# Mutations in a Minibinder Against Mini-ribonuclease 3

The target was mini-ribonuclease 3 from Bacillota.

Target sequence: MLIAPIDKNKVKQMNPLVLAFVGDGVETLHVRTRVALKSEAKAAALHKQTAGAVNAHAQSEQAERILPYLTEEESEIYHRARNSKSHHHAKNYSVTDYRRASGLEAVIGYLYLTGQEERLSALFDLMEKI

Starting binder sequence: DLKLRLIISLNKTMNFLEESEDTVEEIIDAAKEADPPDLGVIRIGNRILKILKKLKAINRRERKKAMAQ

Structure prediction before any mutation:
């Protein structure tokens, strides 16, 4: 579901973890679409495949590979979100993996909310190739 | 190609600095949860975080220069 683009300055003022919240949904939609188009598997199998692709560790590895290709603006958003403190005390995750995943998701959320659809599509294409 | 190699190196350095901050923050959190809290470790940890922030600022500035080339 697309919305009218929001001004870049307004989106940059949003809490970076809220940007990551939006980006999580956008990335999940992208992955679900890709899996559905490449597979004739039943719906239950598609949910399982999607979950494996968007976990925090997988996103952390993608973030590390994609960083050299981010614009300066995107890199600033990534690091702001990555370095935001989530005061969740769960010890089940690598802190670094969780933070990197949040950084990647925030960039995706930023591009979506500001209507940068061509750049977002290009970023997703790059993520699949590397 | 030289531009890309420099950016990759600067990103690797930034990753190391951020991971170091993650570790120091975990040490500080553990010191805060101690009984009694270890105020000396907390103080030293915060000093290290300040140093890491300065190094990150230098790295970020160098990355901006590399991107502008």
């Amino acid at each position: 579901m697309l919305i009218a683009p929001i001004d870049k300055n307004k989106v940059k003022q949003m809490n970076p973890l809220v940007l990551a919240f939006v980006g999580d949904g956008v990335e999940t939609l992208h992955v679900r679409t890709r899996v559905a188009l490449k597979s004739e598997a039943k719906a239950a199998a598609l949910h399982k495949q999607t979950a494996g692709a968007v976990n925090a560790h997988a996103q952390s590895e993608q973030a590390e590979r994609i960083l050299p290709y981010l614009t300066e603006e995107e890199s600033e958003i990534y690091h702001r979100a990555r370095n935001s403190k989530s005061h969740h005390h769960a010890k089940n995750y690598s802190v670094t993996d969780y933070r990197r995943a949040s950084g990647l998701e925030a960039v995706i959320g930023y591009l979506y909310l500001t209507g940068q659809e061509e750049r977002l599509s290009a970023l997703f294409d790059l993520m699949e190739k590397i | 190609d030289l531009k890309l190699r420099l950016i990759i190196s600067l990103n690797k350095t930034m990753n190391f600095l951020e991971e170091s901050e993650d570790t120091v923050e975990e040490i500080i959190d553990a010191a805060k949860e101690a009984d009694p809290p270890d105020l000396g470790v907390i103080r030293i940890g915060n000093r290290i975080l300040k140093i890491l922030k300065k190094l990150k600022a230098i790295n970020r500035r160098e990355r901006k220069k590399a991107m502008a080339q």

All structures and binding effects described here were predicted by computation, and none were measured.

## 1. Glu18→Tyr

Swapping in Glu18→Tyr left the binder with weaker predicted binding than the starting design, which served as the first reference. The mutation replaced a carboxylate on the binder's first helix with a bulky, neutral aromatic ring. Neither sequence could be placed reliably on the target, so no particular contact could be blamed.

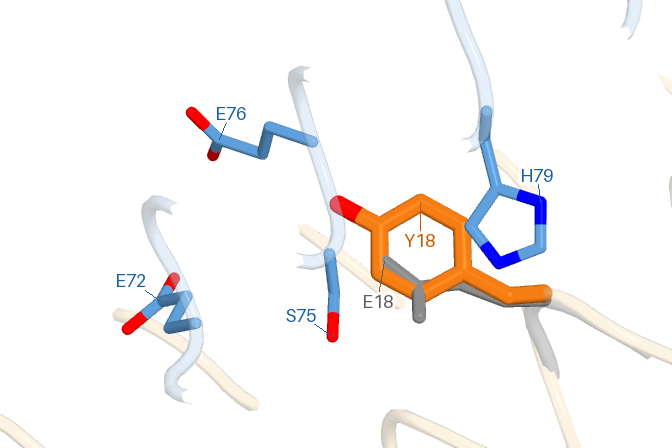
Glu18→Tyr near target Glu72, Ser75, Glu76 and His79, with the old binder laid onto the new pose, the old side chain in gray, the new one in orange and target residues in blue. The close-ups each come from a single predicted structure, whose polar contacts are dashed; a bond that most other predictions lack is treated as absent in the text.

## 2. Glu25→Asp

The Glu25→Asp mutant showed essentially unchanged predicted binding. This first-helix position kept its negative charge on a side chain shorter by one methylene group. The binding mode was uncertain before and after, leaving it unclear whether that reach mattered. The reference kept Glu25.

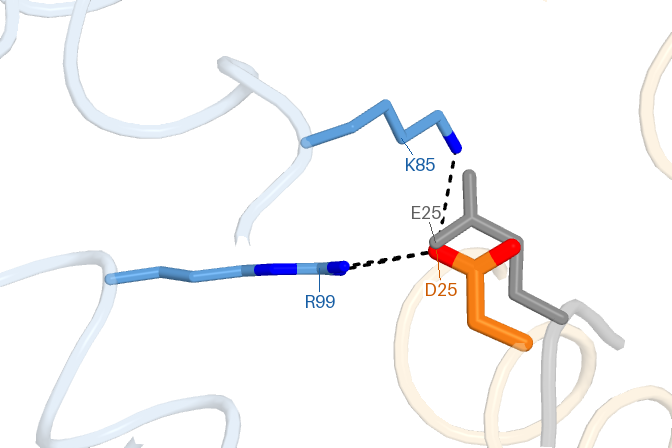
Glu25→Asp with target Lys85 and Arg99.

## 3. Ile7→Lys

Ile7→Lys appeared inconsequential for predicted binding. A branched hydrocarbon early in the first helix became a flexible, positively charged chain, yet neither gave the binder a well-defined position on the target. The mutation was not retained.

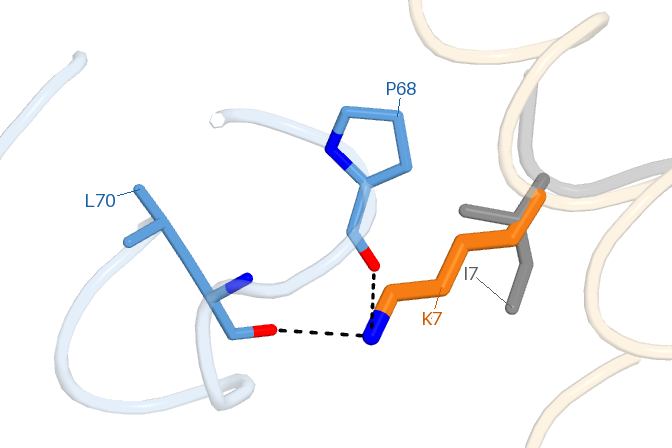
Ile7→Lys with target Pro68 and Leu70.

## 4. Lys56→Asn/Arg63→Gln

When introduced together, Lys56→Asn/Arg63→Gln impaired predicted binding. Both replaced positive side chains on the second helix with shorter neutral amides, which can form hydrogen bonds but not salt bridges. The placement remained unresolved and the two effects could not be separated. Both mutations were dropped.

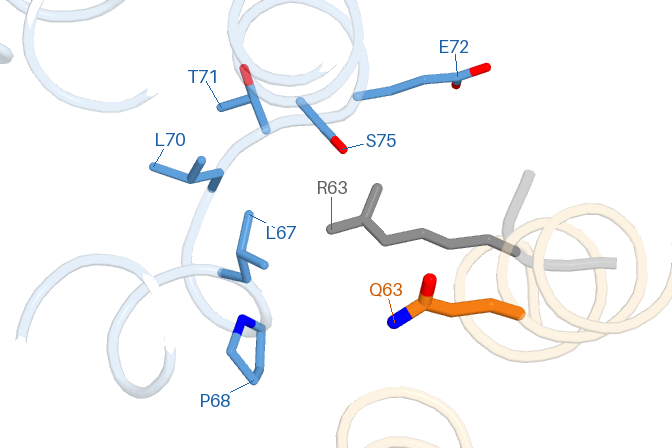
Arg63→Gln with target Leu67, Pro68, Leu70, Thr71, Glu72 and Ser75.

## 5. Glu18→Lys

With Glu18→Lys swapped in, the design was predicted to be a weaker binder. Again there was no dependable structure to interpret. Since both a neutral ring and a positive chain had now fared worse than glutamate, the acid itself seemed useful at position 18, and it stayed.

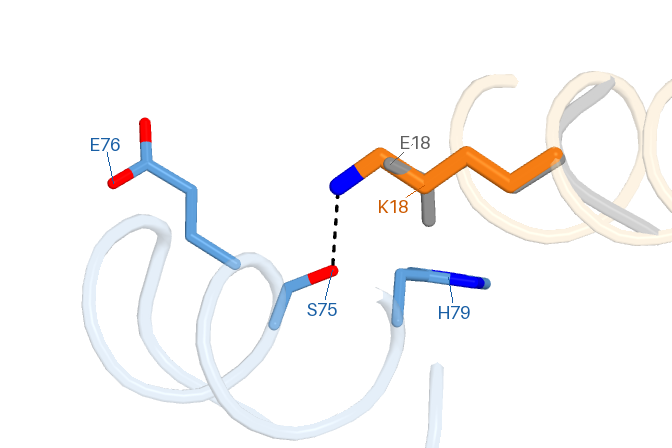
Glu18→Lys near target Ser75, Glu76 and His79, with the old binder laid onto the new pose.

## 6. Glu19→Lys

The Glu19→Lys mutant showed poorer predicted binding and was discarded. This was another charge reversal on the first helix, without a trustworthy pose for either sequence. Its resemblance to the previous result suggested, tentatively, that this stretch of the binder was better suited to negative charge.

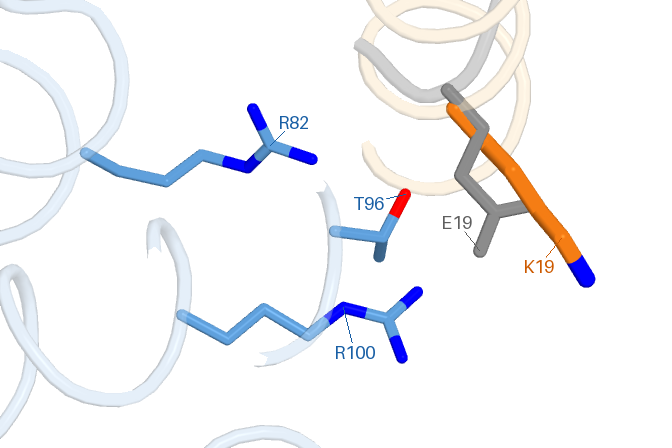
Glu19→Lys with target Arg82, Thr96 and Arg100.

## 7. Ile7→Leu

Ile7→Leu appeared beneficial to predicted binding, and the mutant became the reference. For the first time the binder adopted a well-defined pose, in which Leu7 rested against target Pro68.

A proline ring offers a small nonpolar surface. Leucine has the same composition as isoleucine but branches farther from the backbone and is more favorable in a helix. Either property may have helped it meet Pro68, whereas lysine, although comfortable in a helix, lacked the branched nonpolar tip.

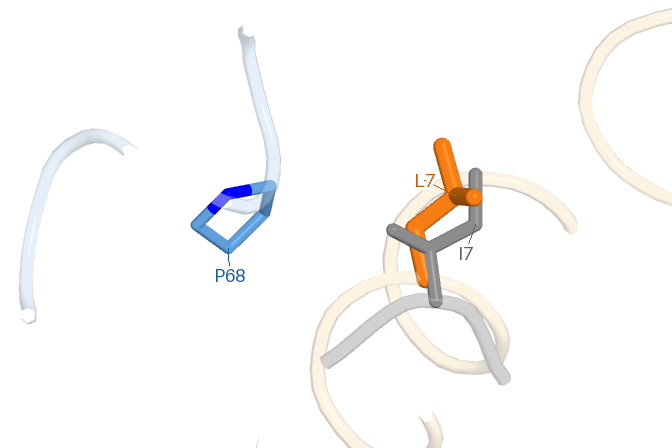
Ile7→Leu with target Pro68.

## 8. Glu19→Asp

When introduced into the new reference, Glu19→Asp had no appreciable effect on predicted binding. Binder Glu19 had formed a salt bridge with target Arg100, and Asp19 paired with both Arg82 and Arg100. The added pairing brought no evident gain, so the mutation was not adopted. Negative charge seemed to matter more than length here, and the neighboring arginines offered a plausible reason for the earlier cost of lysine.

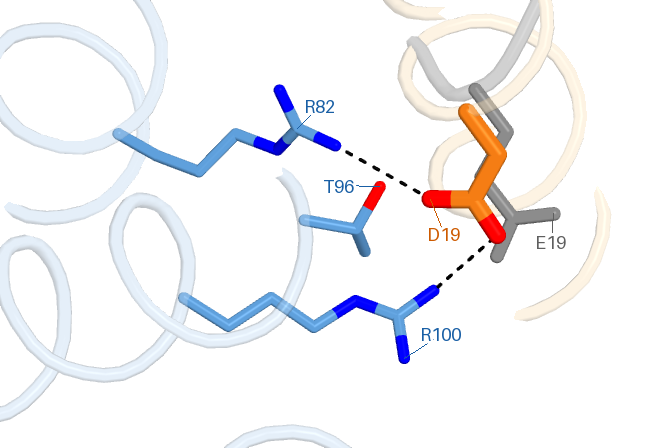
Glu19→Asp with target Arg82, Thr96 and Arg100.

## 9. Glu19→Asp/Glu21→Ser

Swapping in Glu19→Asp/Glu21→Ser produced a binder predicted to be stronger, and both mutations were carried forward. Asp19 again bridged target Arg82 and Arg100. Farther along the first helix, Glu21 had only grazed target Asn83, and Ser21 made no persistent contact.

Because Asp19 alone had been neutral, the gain pointed to Ser21, at least in combination with Asp19. No new contact by the serine explained it, though removing a poorly paired charge from an acidic stretch may have helped.

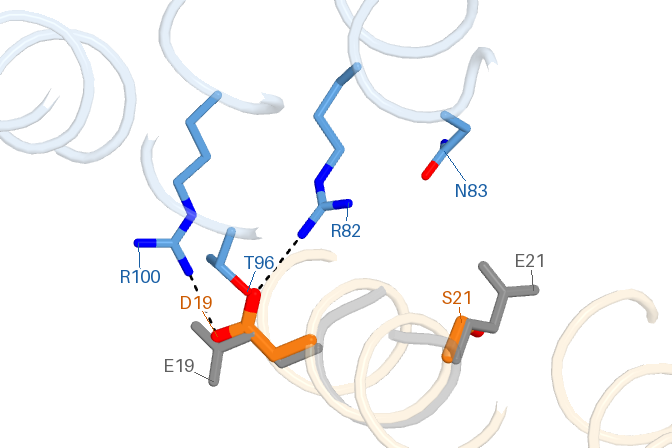
Glu19→Asp/Glu21→Ser with target Arg82, Asn83, Thr96 and Arg100.

## 10. Leu7→Arg/Glu18→Asp

The Leu7→Arg/Glu18→Asp mutant showed far poorer predicted binding and was rejected. In the reference, Leu7 lay against target Pro68, while Glu18 hydrogen-bonded to target His79 and Asn83, lay along Arg82 and Asn83, and formed a salt bridge with Arg82. The mutant could no longer be positioned with confidence.

Arginine put a charge at a nonpolar contact, and aspartate may have been too short to maintain the polar network. Either or both could have caused the loss.

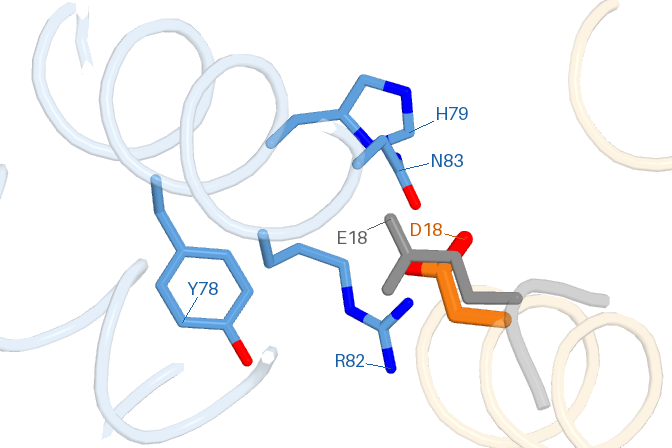
Glu18→Asp with target Tyr78, His79, Arg82 and Asn83.

## 11. Met67→Ile

Met67→Ile appeared detrimental to predicted binding, so methionine stayed. Near the end of the second helix, Met67 had made only glancing contact with target Leu70, Thr71 and Glu72, yet the mutant lost its defined pose. Such light contacts did not fully explain the result. A flexible, unbranched chain may have fitted this edge more easily than a stiff, β-branched one.

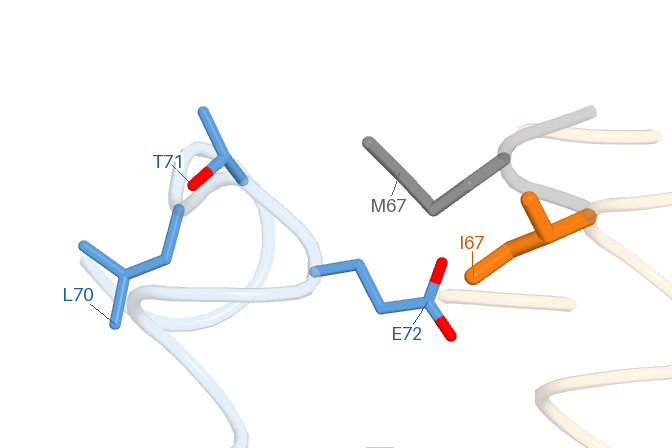
Met67→Ile with target Leu70, Thr71 and Glu72.

## 12. Leu4→Trp/Asp22→Trp/Glu25→Gln

When introduced together, Leu4→Trp/Asp22→Trp/Glu25→Gln severely impaired predicted binding, and none was kept. All three first-helix residues had engaged the target. Leu4 had leaned against Tyr69, Asp22 had formed salt bridges with Arg82 and Arg99 and a hydrogen bond with Thr96, and Glu25 had paired with Arg99.

The mutant had no reliable pose. Removing two acids from an arginine-rich surface was a plausible cause, as was crowding by the large indole rings, but their shares could not be distinguished.

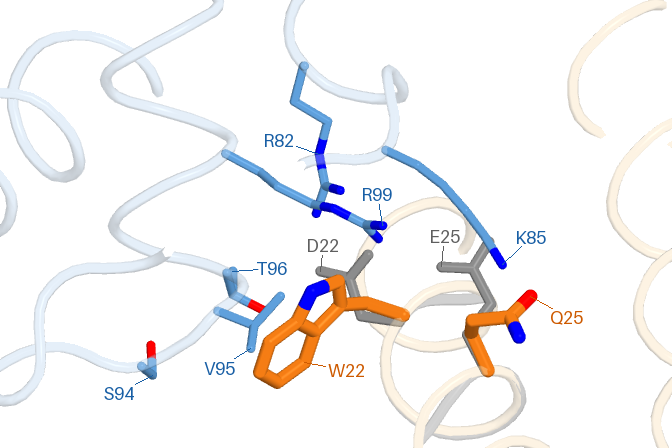
Asp22→Trp/Glu25→Gln near target Arg82, Lys85, Thr96 and Arg99, with the mutant laid onto the earlier design's pose.

## 13. Thr13→Arg

With Thr13→Arg swapped in, the binder was predicted to bind more strongly, and it became the reference. Neither residue at this first-helix position made lasting contact with the target, so the interface gave no direct explanation. Arginine favors helices more than β-branched threonine does, and it may have steadied the helix that carried most of the contacting residues.

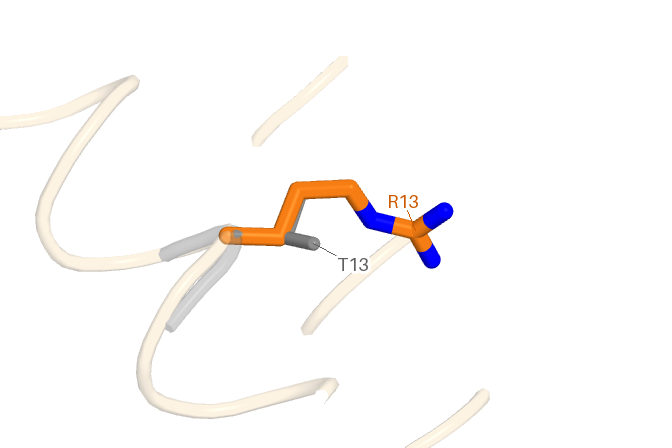
Thr13→Arg, with no target residue close enough to be drawn.

## 14. Asn15→Ser

The Asn15→Ser mutant showed better predicted binding and took over as the reference. Asn15, in the middle of the first helix, had brushed target Glu64, Leu67 and Arg100. Ser15 instead formed a hydrogen bond with Glu64. A hydroxyl is a good donor to a carboxylate, and the smaller side chain probably placed its donor more suitably than the amide had.

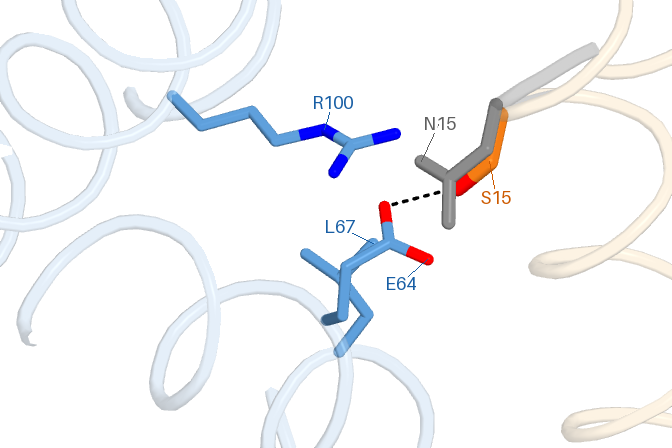
Asn15→Ser with target Glu64, Leu67 and Arg100.

## 15. Lys56→Glu/Arg60→Leu/Ala66→Val

Lys56→Glu/Arg60→Leu/Ala66→Val appeared beneficial to predicted binding, and all three second-helix mutations entered the reference. Arg60 had lacked a stable partner, whereas Leu60 settled against target His79. Position 56 only skimmed target Asn83 both before and after, and position 66 had no sustained contact in either form. Elsewhere, binder Glu18 lost its packing against Asn83.

Nonpolar contact between leucine and the histidine ring was the most visible candidate for the gain, but the combined mutant could not establish which mutation was responsible.

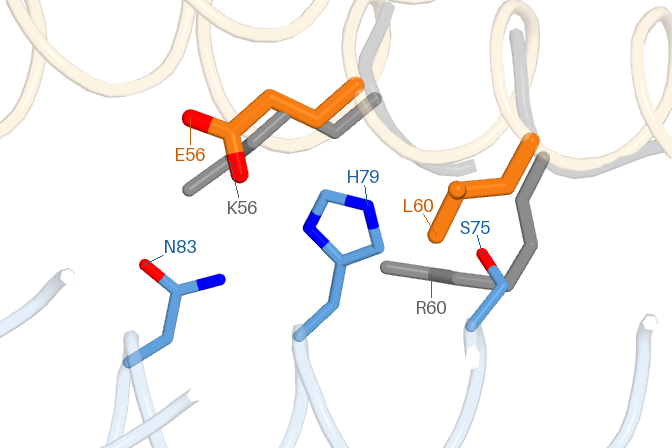
Arg60→Leu and Lys56→Glu with target Ser75, His79 and Asn83.

## 16. Leu4→Val

When introduced into this binder, Leu4→Val sharply impaired predicted binding and was not kept. Leu4 had lain against target Tyr69, but Val4 made no consistent contact. Binder Leu7, one helical turn away, also lost its contact with target Pro68.

Valine was probably too short to reach the aromatic ring. The accompanying loss suggested that the two leucines worked together to hold the start of the helix against the target, and that hydrophobicity alone was insufficient.

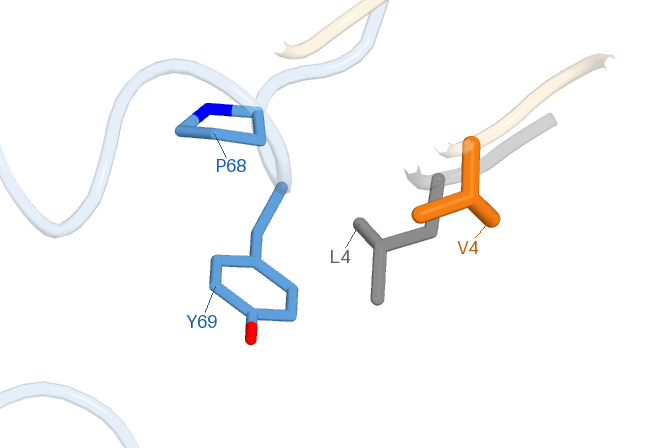
Leu4→Val with target Pro68 and Tyr69.

## 17. Leu60→Lys

Swapping in Leu60→Lys left the design a much weaker binder by prediction, so leucine remained. Leu60 had covered part of target His79, and with lysine the complex lost its defined arrangement. A flexible chain ending in a charge was presumably a poor substitute for a compact nonpolar group, consistent with the earlier failure of arginine to make steady contact from this position.

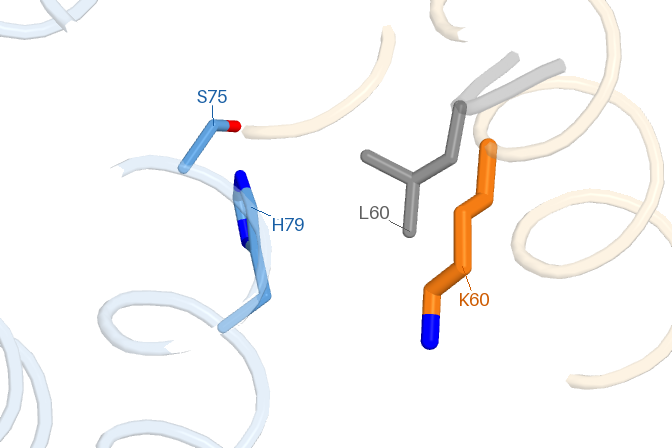
Leu60→Lys with target Ser75 and His79.

## 18. Leu60→Gln

The Leu60→Gln mutant showed far poorer predicted binding and was set aside. Where leucine had sat snugly against target His79, glutamine made only marginal contact with Ser75 and His79. Packing was also lost between binder Leu7 and target Pro68, and between binder Met67 and target Glu72.

Since glutamine is neutral, positive charge could not be the sole problem at position 60. The results with arginine, lysine and glutamine together suggested a preference for a nonpolar side chain, whose contact may have helped seat both helices.

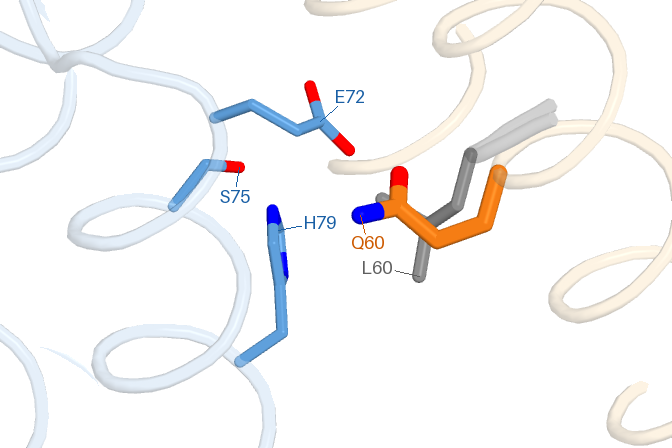
Leu60→Gln with target Glu72, Ser75 and His79.

## The resulting design

The best design was mutant 15, which carried Ile7→Leu/Thr13→Arg/Asn15→Ser/Glu19→Asp/Glu21→Ser/Lys56→Glu/Arg60→Leu/Ala66→Val. It was predicted to bind far better than the starting design, with a confidently modelled interface.

Final binder sequence: DLKLRLLISLNKRMSFLEDSSDTVEEIIDAAKEADPPDLGVIRIGNRILKILKKLEAINLRERKKVMAQ

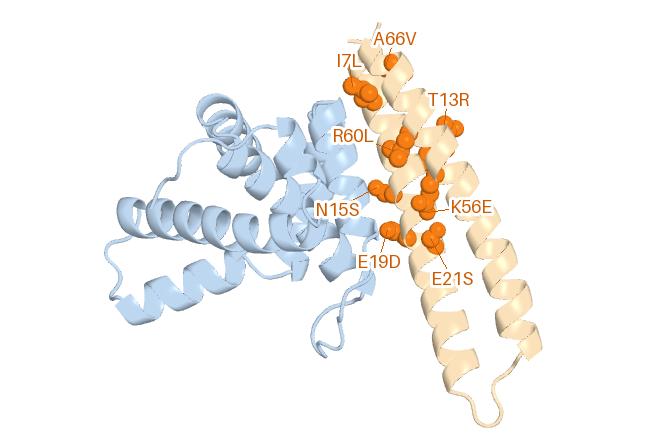
The final complex, with the target in pale blue, the binder in pale orange and the side chains that differ from the start as orange spheres.

## What the predictions favored

The predictions favored nonpolar side chains of suitable reach and shape at two places. At the start of the first helix, binder Leu4 met target Tyr69, and Leu7 and Ile8 met Pro68, with Asn11 lying against nearby Leu67. At target His79, binder Met14 and Leu60 converged from the two helices. Valine at position 4, isoleucine or lysine at 7, and lysine or glutamine at 60 were all disfavored relative to leucine.

The target's arginines called for acids. Binder Glu18 paired with Arg82 and hydrogen-bonded to His79 and Asn83. Asp19 bridged Arg82 and Arg100, Asp22 engaged Arg82, Arg99 and Thr96, and Glu25 paired with Arg99. Either acid served at position 19, whereas lysine at 18 or 19 and tyrosine at 18 were unfavorable. Beside this patch, a small hydroxyl at binder position 15 suited target Glu64.

Toward the end of the second helix, binder Arg63 formed a salt bridge with target Glu72 and hydrogen-bonded to the backbone of Leu67 and Leu70. Lys64 and Met67 lay against Glu72, and methionine was preferred to isoleucine at 67. Away from direct contact, the predictions favored Arg13 and, alongside Asp19, Ser21. Overall, they favored keeping the leucines and the paired acids intact, and avoiding shortened or polar replacements where the binder met the rings of Tyr69, Pro68 and His79.